Substitutions in a minibinder against the lipoprotein Lpp

The target was the major outer membrane lipoprotein Lpp of Enterobacteriaceae.

Target sequence: MNKTKLILGTIVLSSTLLAGCANTKLEQSVADLNTKVDQLATDVGSLRTDVQDAKAEAARANQRLDNMATSYKK

Starting binder sequence: SHALARIVRKLERIVREYKAENKELKAALKQAKGPPPDPKAIAKIERIIARNERAIKDNTRFIAELKAEIAHQ

Every structure and outcome described here was predicted by computation, and none was measured.

1. The first mutant carried Ile7→His in the binder's first helix, where isoleucine had rested against target Leu47, Asp50 and Val51. It outperformed the starting design in silico and became the running best. Histidine stayed against target Asp50 and Val51 but left Leu47, while binder Leu4 lost touch with target Val51. A large aliphatic side chain was apparently unnecessary on this partly charged patch, although the contacts did not explain the gain.

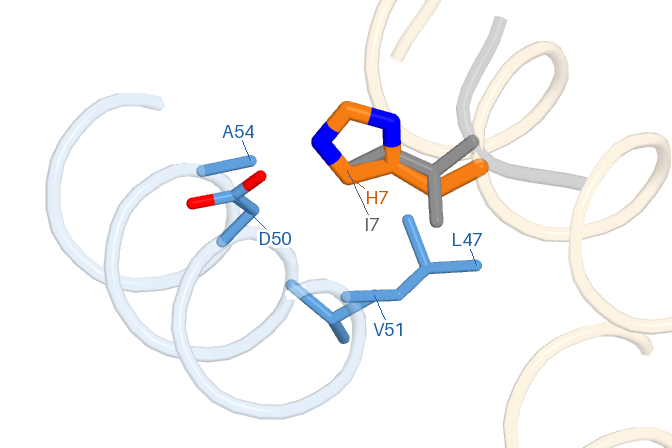
Ile7→His beside target Leu47, Asp50, Val51 and Ala54, with the old side chain in gray, the new one in orange and target residues in blue. Only one of the repeated predictions is pictured each time, with dashes for its possible hydrogen bonds; the text goes by what most predictions agree on, which may be fewer bonds.

2. Ile14→Val in the first helix was paired with Phe62→Met in the second. Isoleucine had nestled among target Leu40, Asp43, Val44 and Leu47, and phenylalanine had lain against target Arg48. The mutant underperformed the running best in silico by a wide margin and was dropped. It could not be placed reliably on the target, so its contacts were unknown. Lost hydrophobic bulk was a plausible cause, but neither substitution was tested alone.

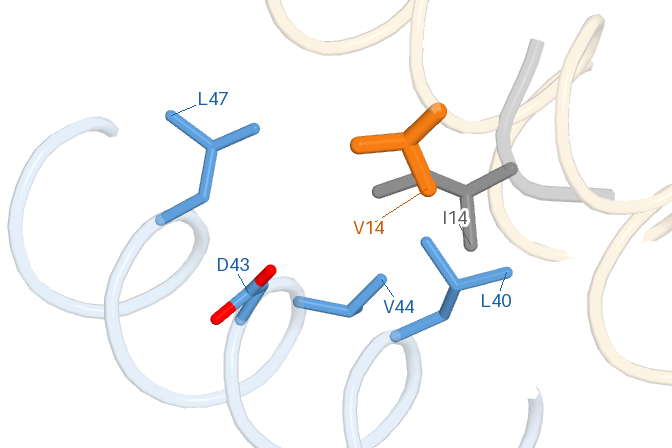
Ile14→Val with target Leu40, Asp43, Val44 and Leu47.

3. Ala28→Gly removed a first-helix methyl group that had only grazed target Leu26 and Val30. In silico, this mutant underperformed the running best, and alanine stayed. Glycine kept just a faint contact with target Leu26. Its flexible backbone tends to destabilize helices, which may have mattered as much as the small loss of surface.

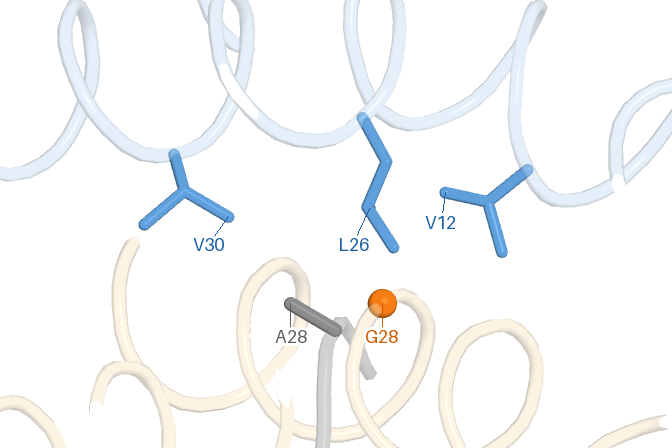
Ala28→Gly with target Val12, Leu26 and Val30.

4. Ala41→Leu enlarged a residue of the binder's second helix that had made no consistent contact with the target. The mutant strongly outperformed the running best in silico and took its place. Leucine reached target Leu26, Glu27 and Val30. In this background, the longer side chain probably helped by covering nonpolar surface beyond the reach of alanine.

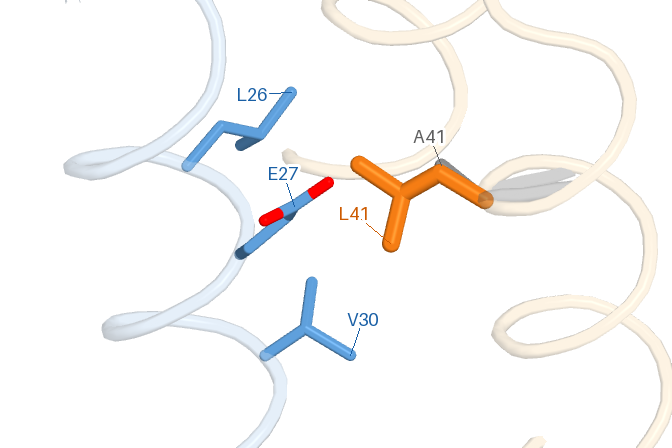
Ala41→Leu with target Leu26, Glu27 and Val30.

5. Lys10→Arg and Glu21→Asn came together in the first helix. Lysine had leaned on target Leu47, and glutamate on target Lys36 and Val37. The pair outperformed the running best in silico, and both were carried forward. Arginine kept target Leu47 and added a salt bridge to Asp50, while asparagine settled against target Leu33 and hydrogen-bonded to its backbone. Binder Arg51 also gained contact with target Val37. Either new polar interaction could have helped, so the credit could not be divided.

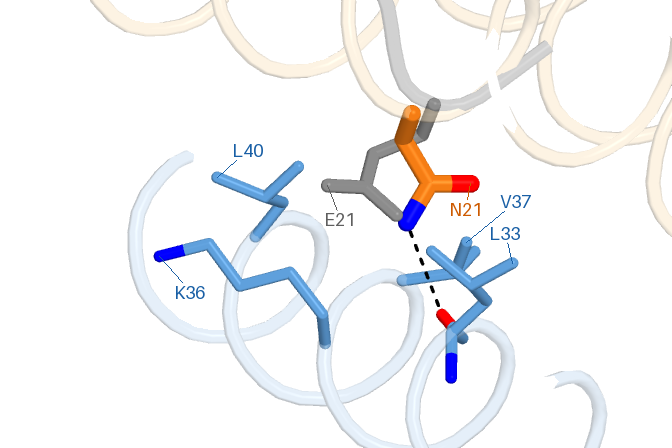
Glu21→Asn with target Leu33, Lys36, Val37 and Leu40.

6. Glu69→Trp, near the end of the second helix, replaced the salt-bridge partner of target Lys55. The mutant performed about as well as the running best in silico and was not kept. Tryptophan lay against the same lysine. Among other shifts, binder Asp58 gained a salt bridge to target Arg48, and binder Arg10 lost its bridge to target Asp50. Gains and losses may have cancelled.

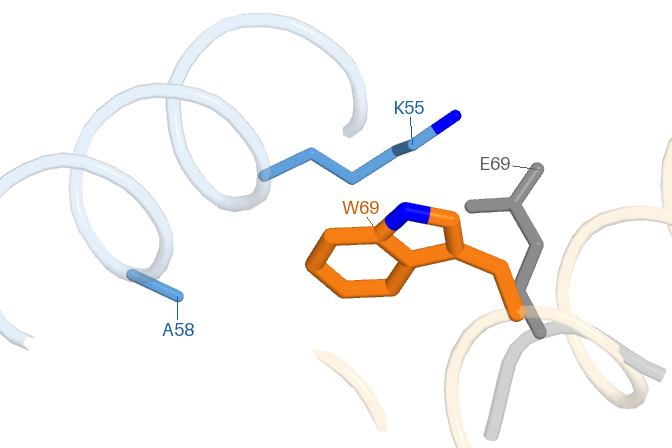
Glu69→Trp with target Lys55 and Ala58.

7. Leu4→Tyr and Tyr18→Met both altered the first helix. Leucine had touched target Val51, while the original tyrosine had covered target Leu40 and hydrogen-bonded to the backbone of target Ala41. This combination underperformed the running best in silico and was set aside. The new tyrosine met target Lys55 instead of Val51, and methionine touched target Leu40 and Val44 without the hydrogen bond. Binder Arg10 and Glu17 lost their salt bridges, although polar contacts formed on the second helix. The first helix may have been seated less well, through either substitution or both.

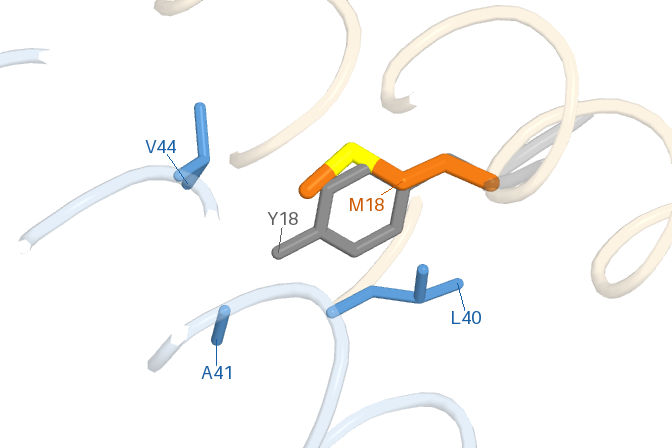
Tyr18→Met with target Leu40, Ala41 and Val44, the old binder overlaid on the new pose.

8. Glu17→Ile replaced a first-helix residue that had formed a salt bridge with target Lys36 and rested on target Leu40. In silico the mutant was level with the running best, which was retained. Isoleucine preserved only the contact with target Leu40, suggesting that the salt bridge was dispensable. Exposed charge pairs often contribute little because water competes for both partners.

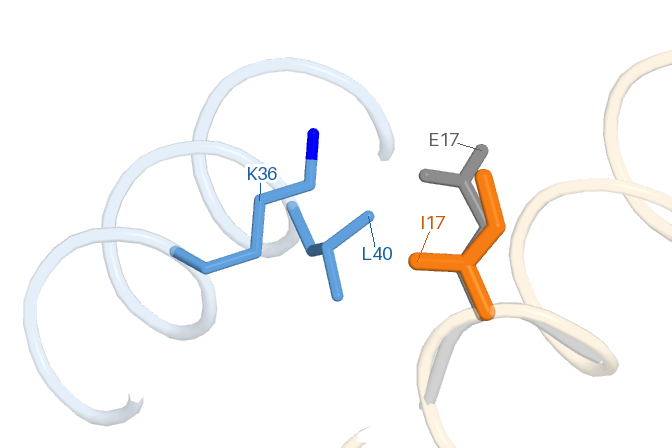
Glu17→Ile with target Lys36 and Leu40, the old binder overlaid on the new pose.

9. Asn21→Val exchanged the side chain that had touched target Leu33 and hydrogen-bonded to its backbone. The mutant roughly matched the running best in silico, so asparagine stayed. Valine lay against target Leu33 and Lys36. Either nonpolar contact made up for the hydrogen bond, or that bond had been worth little.

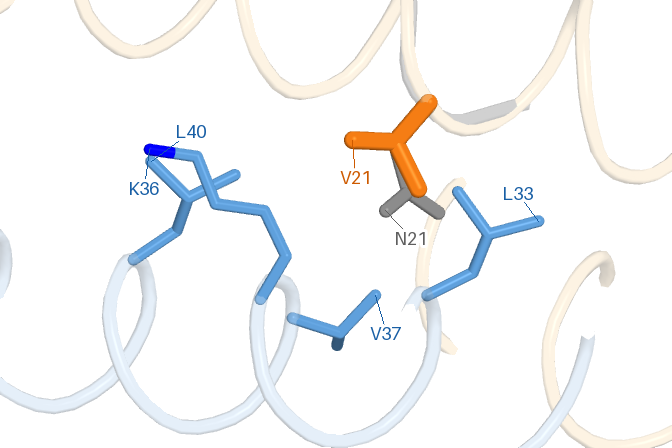
Asn21→Val with target Leu33, Lys36, Val37 and Leu40, the old binder overlaid on the new pose.

10. Glu17→Tyr and Lys44→Trp put an aromatic residue on each helix. Glutamate had engaged target Lys36 and Leu40, and lysine had touched target Val30. The result in silico was essentially unchanged from the running best, and neither was adopted. Tyrosine kept target Leu40 without the salt bridge, tryptophan spanned target Val30 and Ala31, and binder Asp38 gained a hydrogen bond to target Asn23. The rings seemed to be accommodated without net benefit.

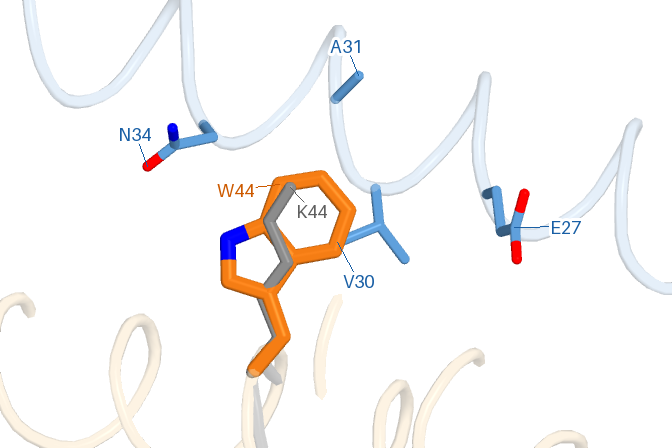
Lys44→Trp with target Glu27, Val30, Ala31 and Asn34, the old binder overlaid on the new pose.

11. Lys44→Arg conserved the positive charge of a residue lying against target Val30. This mutant neither outperformed nor underperformed the running best in silico, and lysine remained. Arginine made the same contact, while binder Leu4 slipped off target Val51. The aliphatic stem common to both side chains probably supplied what this position needed.

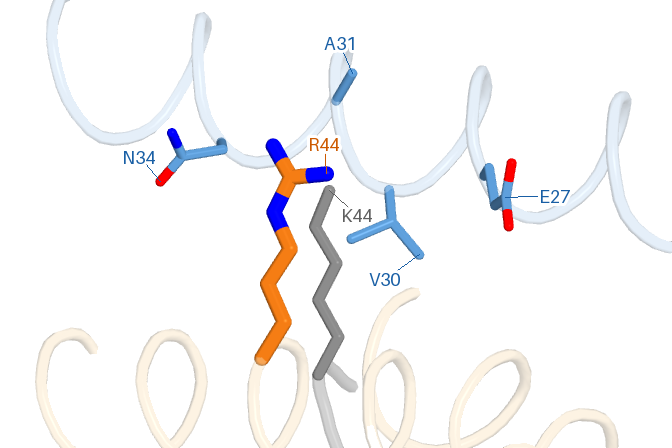
Lys44→Arg with target Glu27, Val30, Ala31 and Asn34.

12. Ala28→Thr was combined with Lys44→Leu. Alanine had brushed target Leu26 and Val30, and lysine had rested on that same valine. The pair came out about even with the running best in silico and was not carried forward. Threonine lightly touched target Leu26, Val30 and Leu33, and leucine maintained the contact with target Val30. Little changed in the close packing, which likely accounted for the tie.

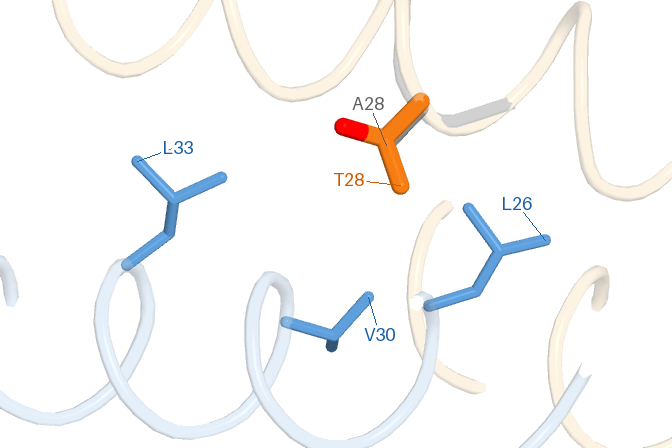
Ala28→Thr with target Leu26, Val30 and Leu33, the old binder overlaid on the new pose.

13. Tyr18→Ser removed the aromatic side chain that had covered target Leu40 and hydrogen-bonded to the backbone of target Ala41. In silico, the mutant was comparable to the running best, which stayed in place. Serine only skimmed target Leu40. Among other changes, binder Glu17 lost its salt bridge and binder Asn21 its hydrogen bond, while binder Arg51 gained a hydrogen bond to target Asn34. The contacts did not readily explain why these losses cost so little.

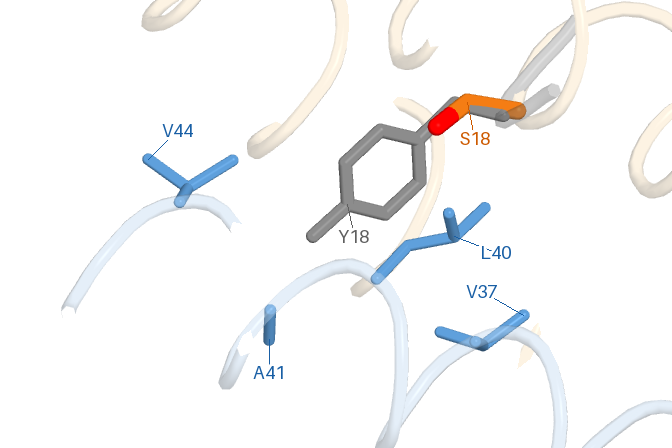
Tyr18→Ser with target Val37, Leu40, Ala41 and Val44.

14. Glu17→Phe accompanied Leu41→Tyr. Glutamate had contacted target Lys36 and Leu40, and leucine had covered target Leu26, Glu27 and Val30. The mutant underperformed the running best in silico and was discarded. Phenylalanine kept only target Leu40, and tyrosine touched the same residues as leucine had. Binder Lys44 lost target Val30, and binder Asp38 no longer sat near the like-charged target Glu27. Since other uncharged residues had been tolerated at binder position 17, crowding by the tyrosine was the likelier cause, though it was not isolated.

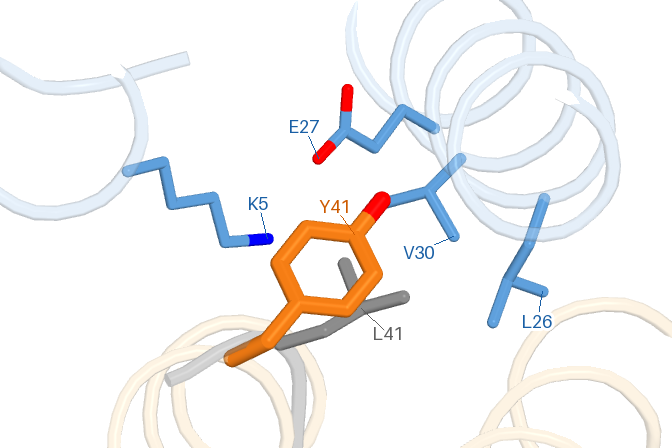
Leu41→Tyr with target Lys5, Leu26, Glu27 and Val30, the old binder overlaid on the new pose.

15. His7→Val put a small branched side chain where histidine had touched target Asp50 and Val51. It performed on a par with the running best in silico, and histidine was kept. Valine contacted target Leu47 and Val51, and binder Leu4 reached target Ala54. Meanwhile, binder Arg10 lost its salt bridge and binder Asn59 its hydrogen bond to target Arg48. The tie suggested that the earlier gain over isoleucine had not required histidine's polarity.

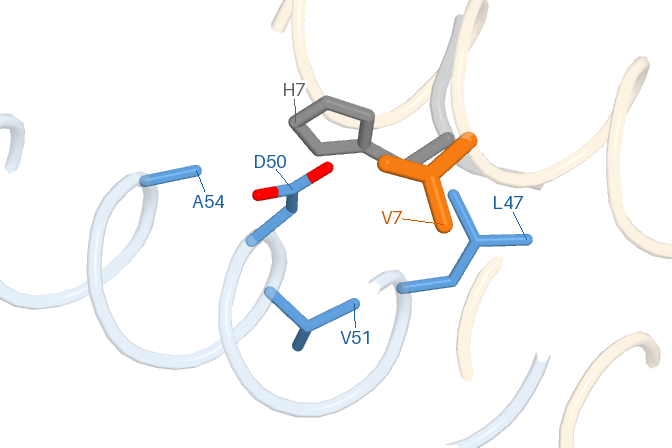
His7→Val with target Leu47, Asp50, Val51 and Ala54.

16. Glu17→Met placed a flexible, neutral side chain where glutamate had paired with target Lys36 and touched Leu40. No appreciable difference from the running best emerged in silico, and glutamate stayed. Methionine retained only target Leu40. As with isoleucine, nonpolar contact appeared to serve about as well as the charged residue.

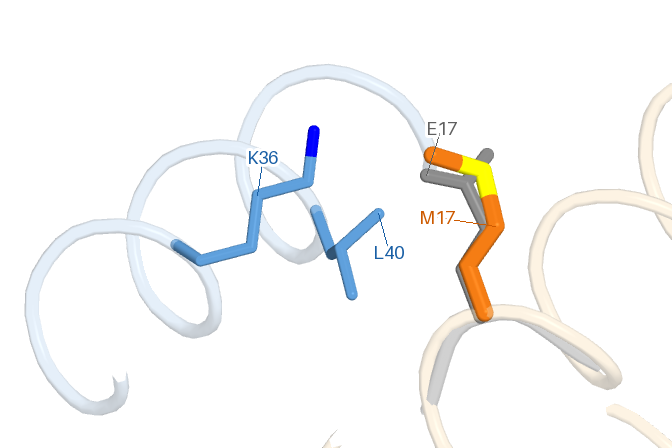
Glu17→Met with target Lys36 and Leu40.

17. Arg13→Lys in the first helix was joined by Leu41→Ala in the second. Arginine had made no lasting target contact, whereas leucine had covered target Leu26, Glu27 and Val30. The mutant held roughly even with the running best in silico and was not adopted. Neither new residue engaged the target consistently. The contacts did not explain why removing leucine cost so little when adding it had helped so much. Its value may have depended on the background, which now differed at binder positions 10, 13 and 21.

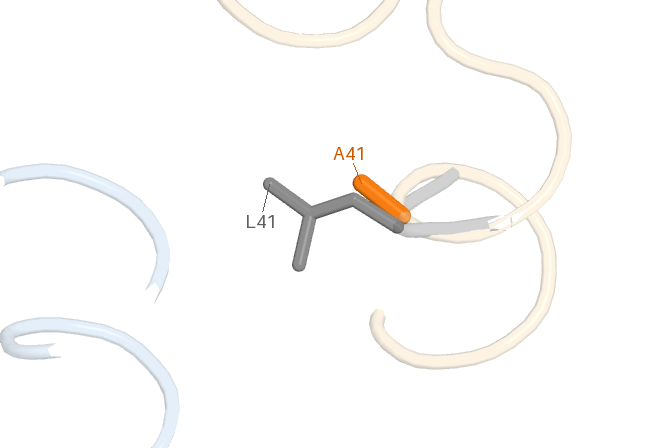
Leu41→Ala with the old binder overlaid on the new pose and no target residue near enough to draw.

18. Ile45→Glu and Asn52→Val both lay in the second helix. Isoleucine had sat against target Val30, and asparagine had just reached target Val37. In silico the pair underperformed the running best, so neither was kept. Glutamate still met target Val30 and valine made fuller contact with target Val37, but binder Lys44 lost its contact with target Val30. Pressing a carboxylate against nonpolar surface was a likely penalty, although a cost from valine could not be excluded.

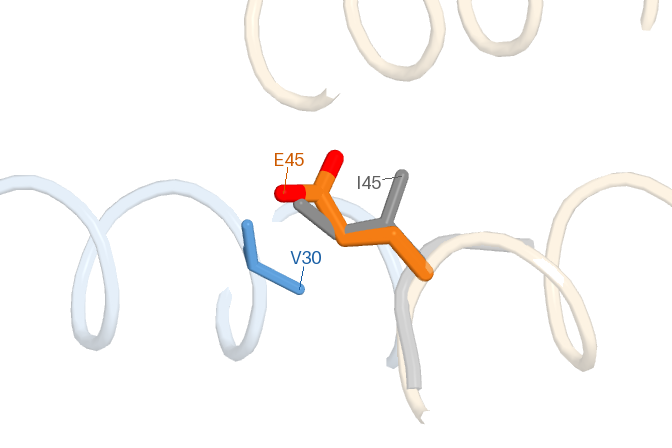
Ile45→Glu with target Val30, the old binder overlaid on the new pose.

19. Asn52→Ser was paired with Glu69→Leu. Asparagine had grazed target Val37, and glutamate had formed a salt bridge with target Lys55. The mutant fared much like the running best in silico and did not replace it. Serine remained at the edge of target Val37, leucine leaned on target Lys55, and binder Asn21 picked up target Lys36. As with tryptophan at binder position 69, contact along the lysine's stem may have stood in for the charge pair.

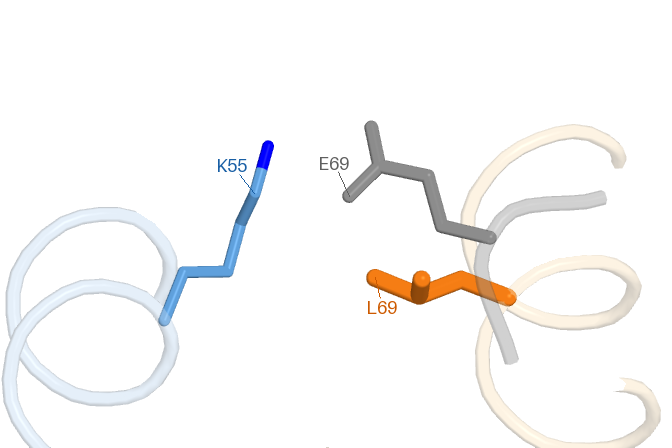
Glu69→Leu with target Lys55.

The best design overall was the fifth mutant, which carried Ile7→His, Lys10→Arg, Glu21→Asn and Ala41→Leu. It far outperformed the starting design in silico, and its interface was predicted with confidence.

Final binder sequence: SHALARHVRRLERIVREYKANNKELKAALKQAKGPPPDPKLIAKIERIIARNERAIKDNTRFIAELKAEIAHQ

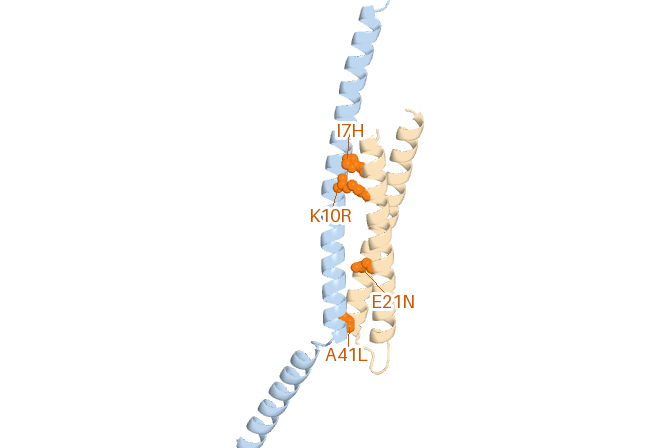
The final complex, with the target in pale blue, the binder in pale orange and the side chains that differ from the start as orange spheres.

The predictions favored two binder helices covering the nonpolar stripe that ran along the target helix from Leu26 to Val51. On the first, binder Leu4, Leu11, Ile14 and Leu25 met target Val51, Leu47, Val44, Leu40 and Leu33. On the second, binder Leu41 and Ile45 covered target Val30, while binder Phe62 and Leu66 covered target Val51. Hydrophobic bulk was favored at binder positions 14 and 62, judged as a pair, and leucine at position 41, although its advantage appeared in only one of two backgrounds.

Polar contacts flanked the stripe, with binder Arg10, Arg51 and Asn59 meeting target Asp50, Asp38 and Arg48, respectively. The predictions favored histidine or valine at binder position 7, and arginine at 10 together with asparagine or valine at 21. Binder positions 17, 44 and 69 accepted both charged and nonpolar side chains, and position 18 tolerated serine.

The predictions disfavored glycine at binder position 28 and, most strongly, Ile14→Val with Phe62→Met. They also disfavored Leu4→Tyr with Tyr18→Met, Glu17→Phe with Leu41→Tyr, and Ile45→Glu with Asn52→Val. By inference from these pairs, predicted binding was best served by keeping the central packing full and by facing target Val30 with aliphatic side chains, avoiding a bulky ring at binder position 41 or a negative charge at 45.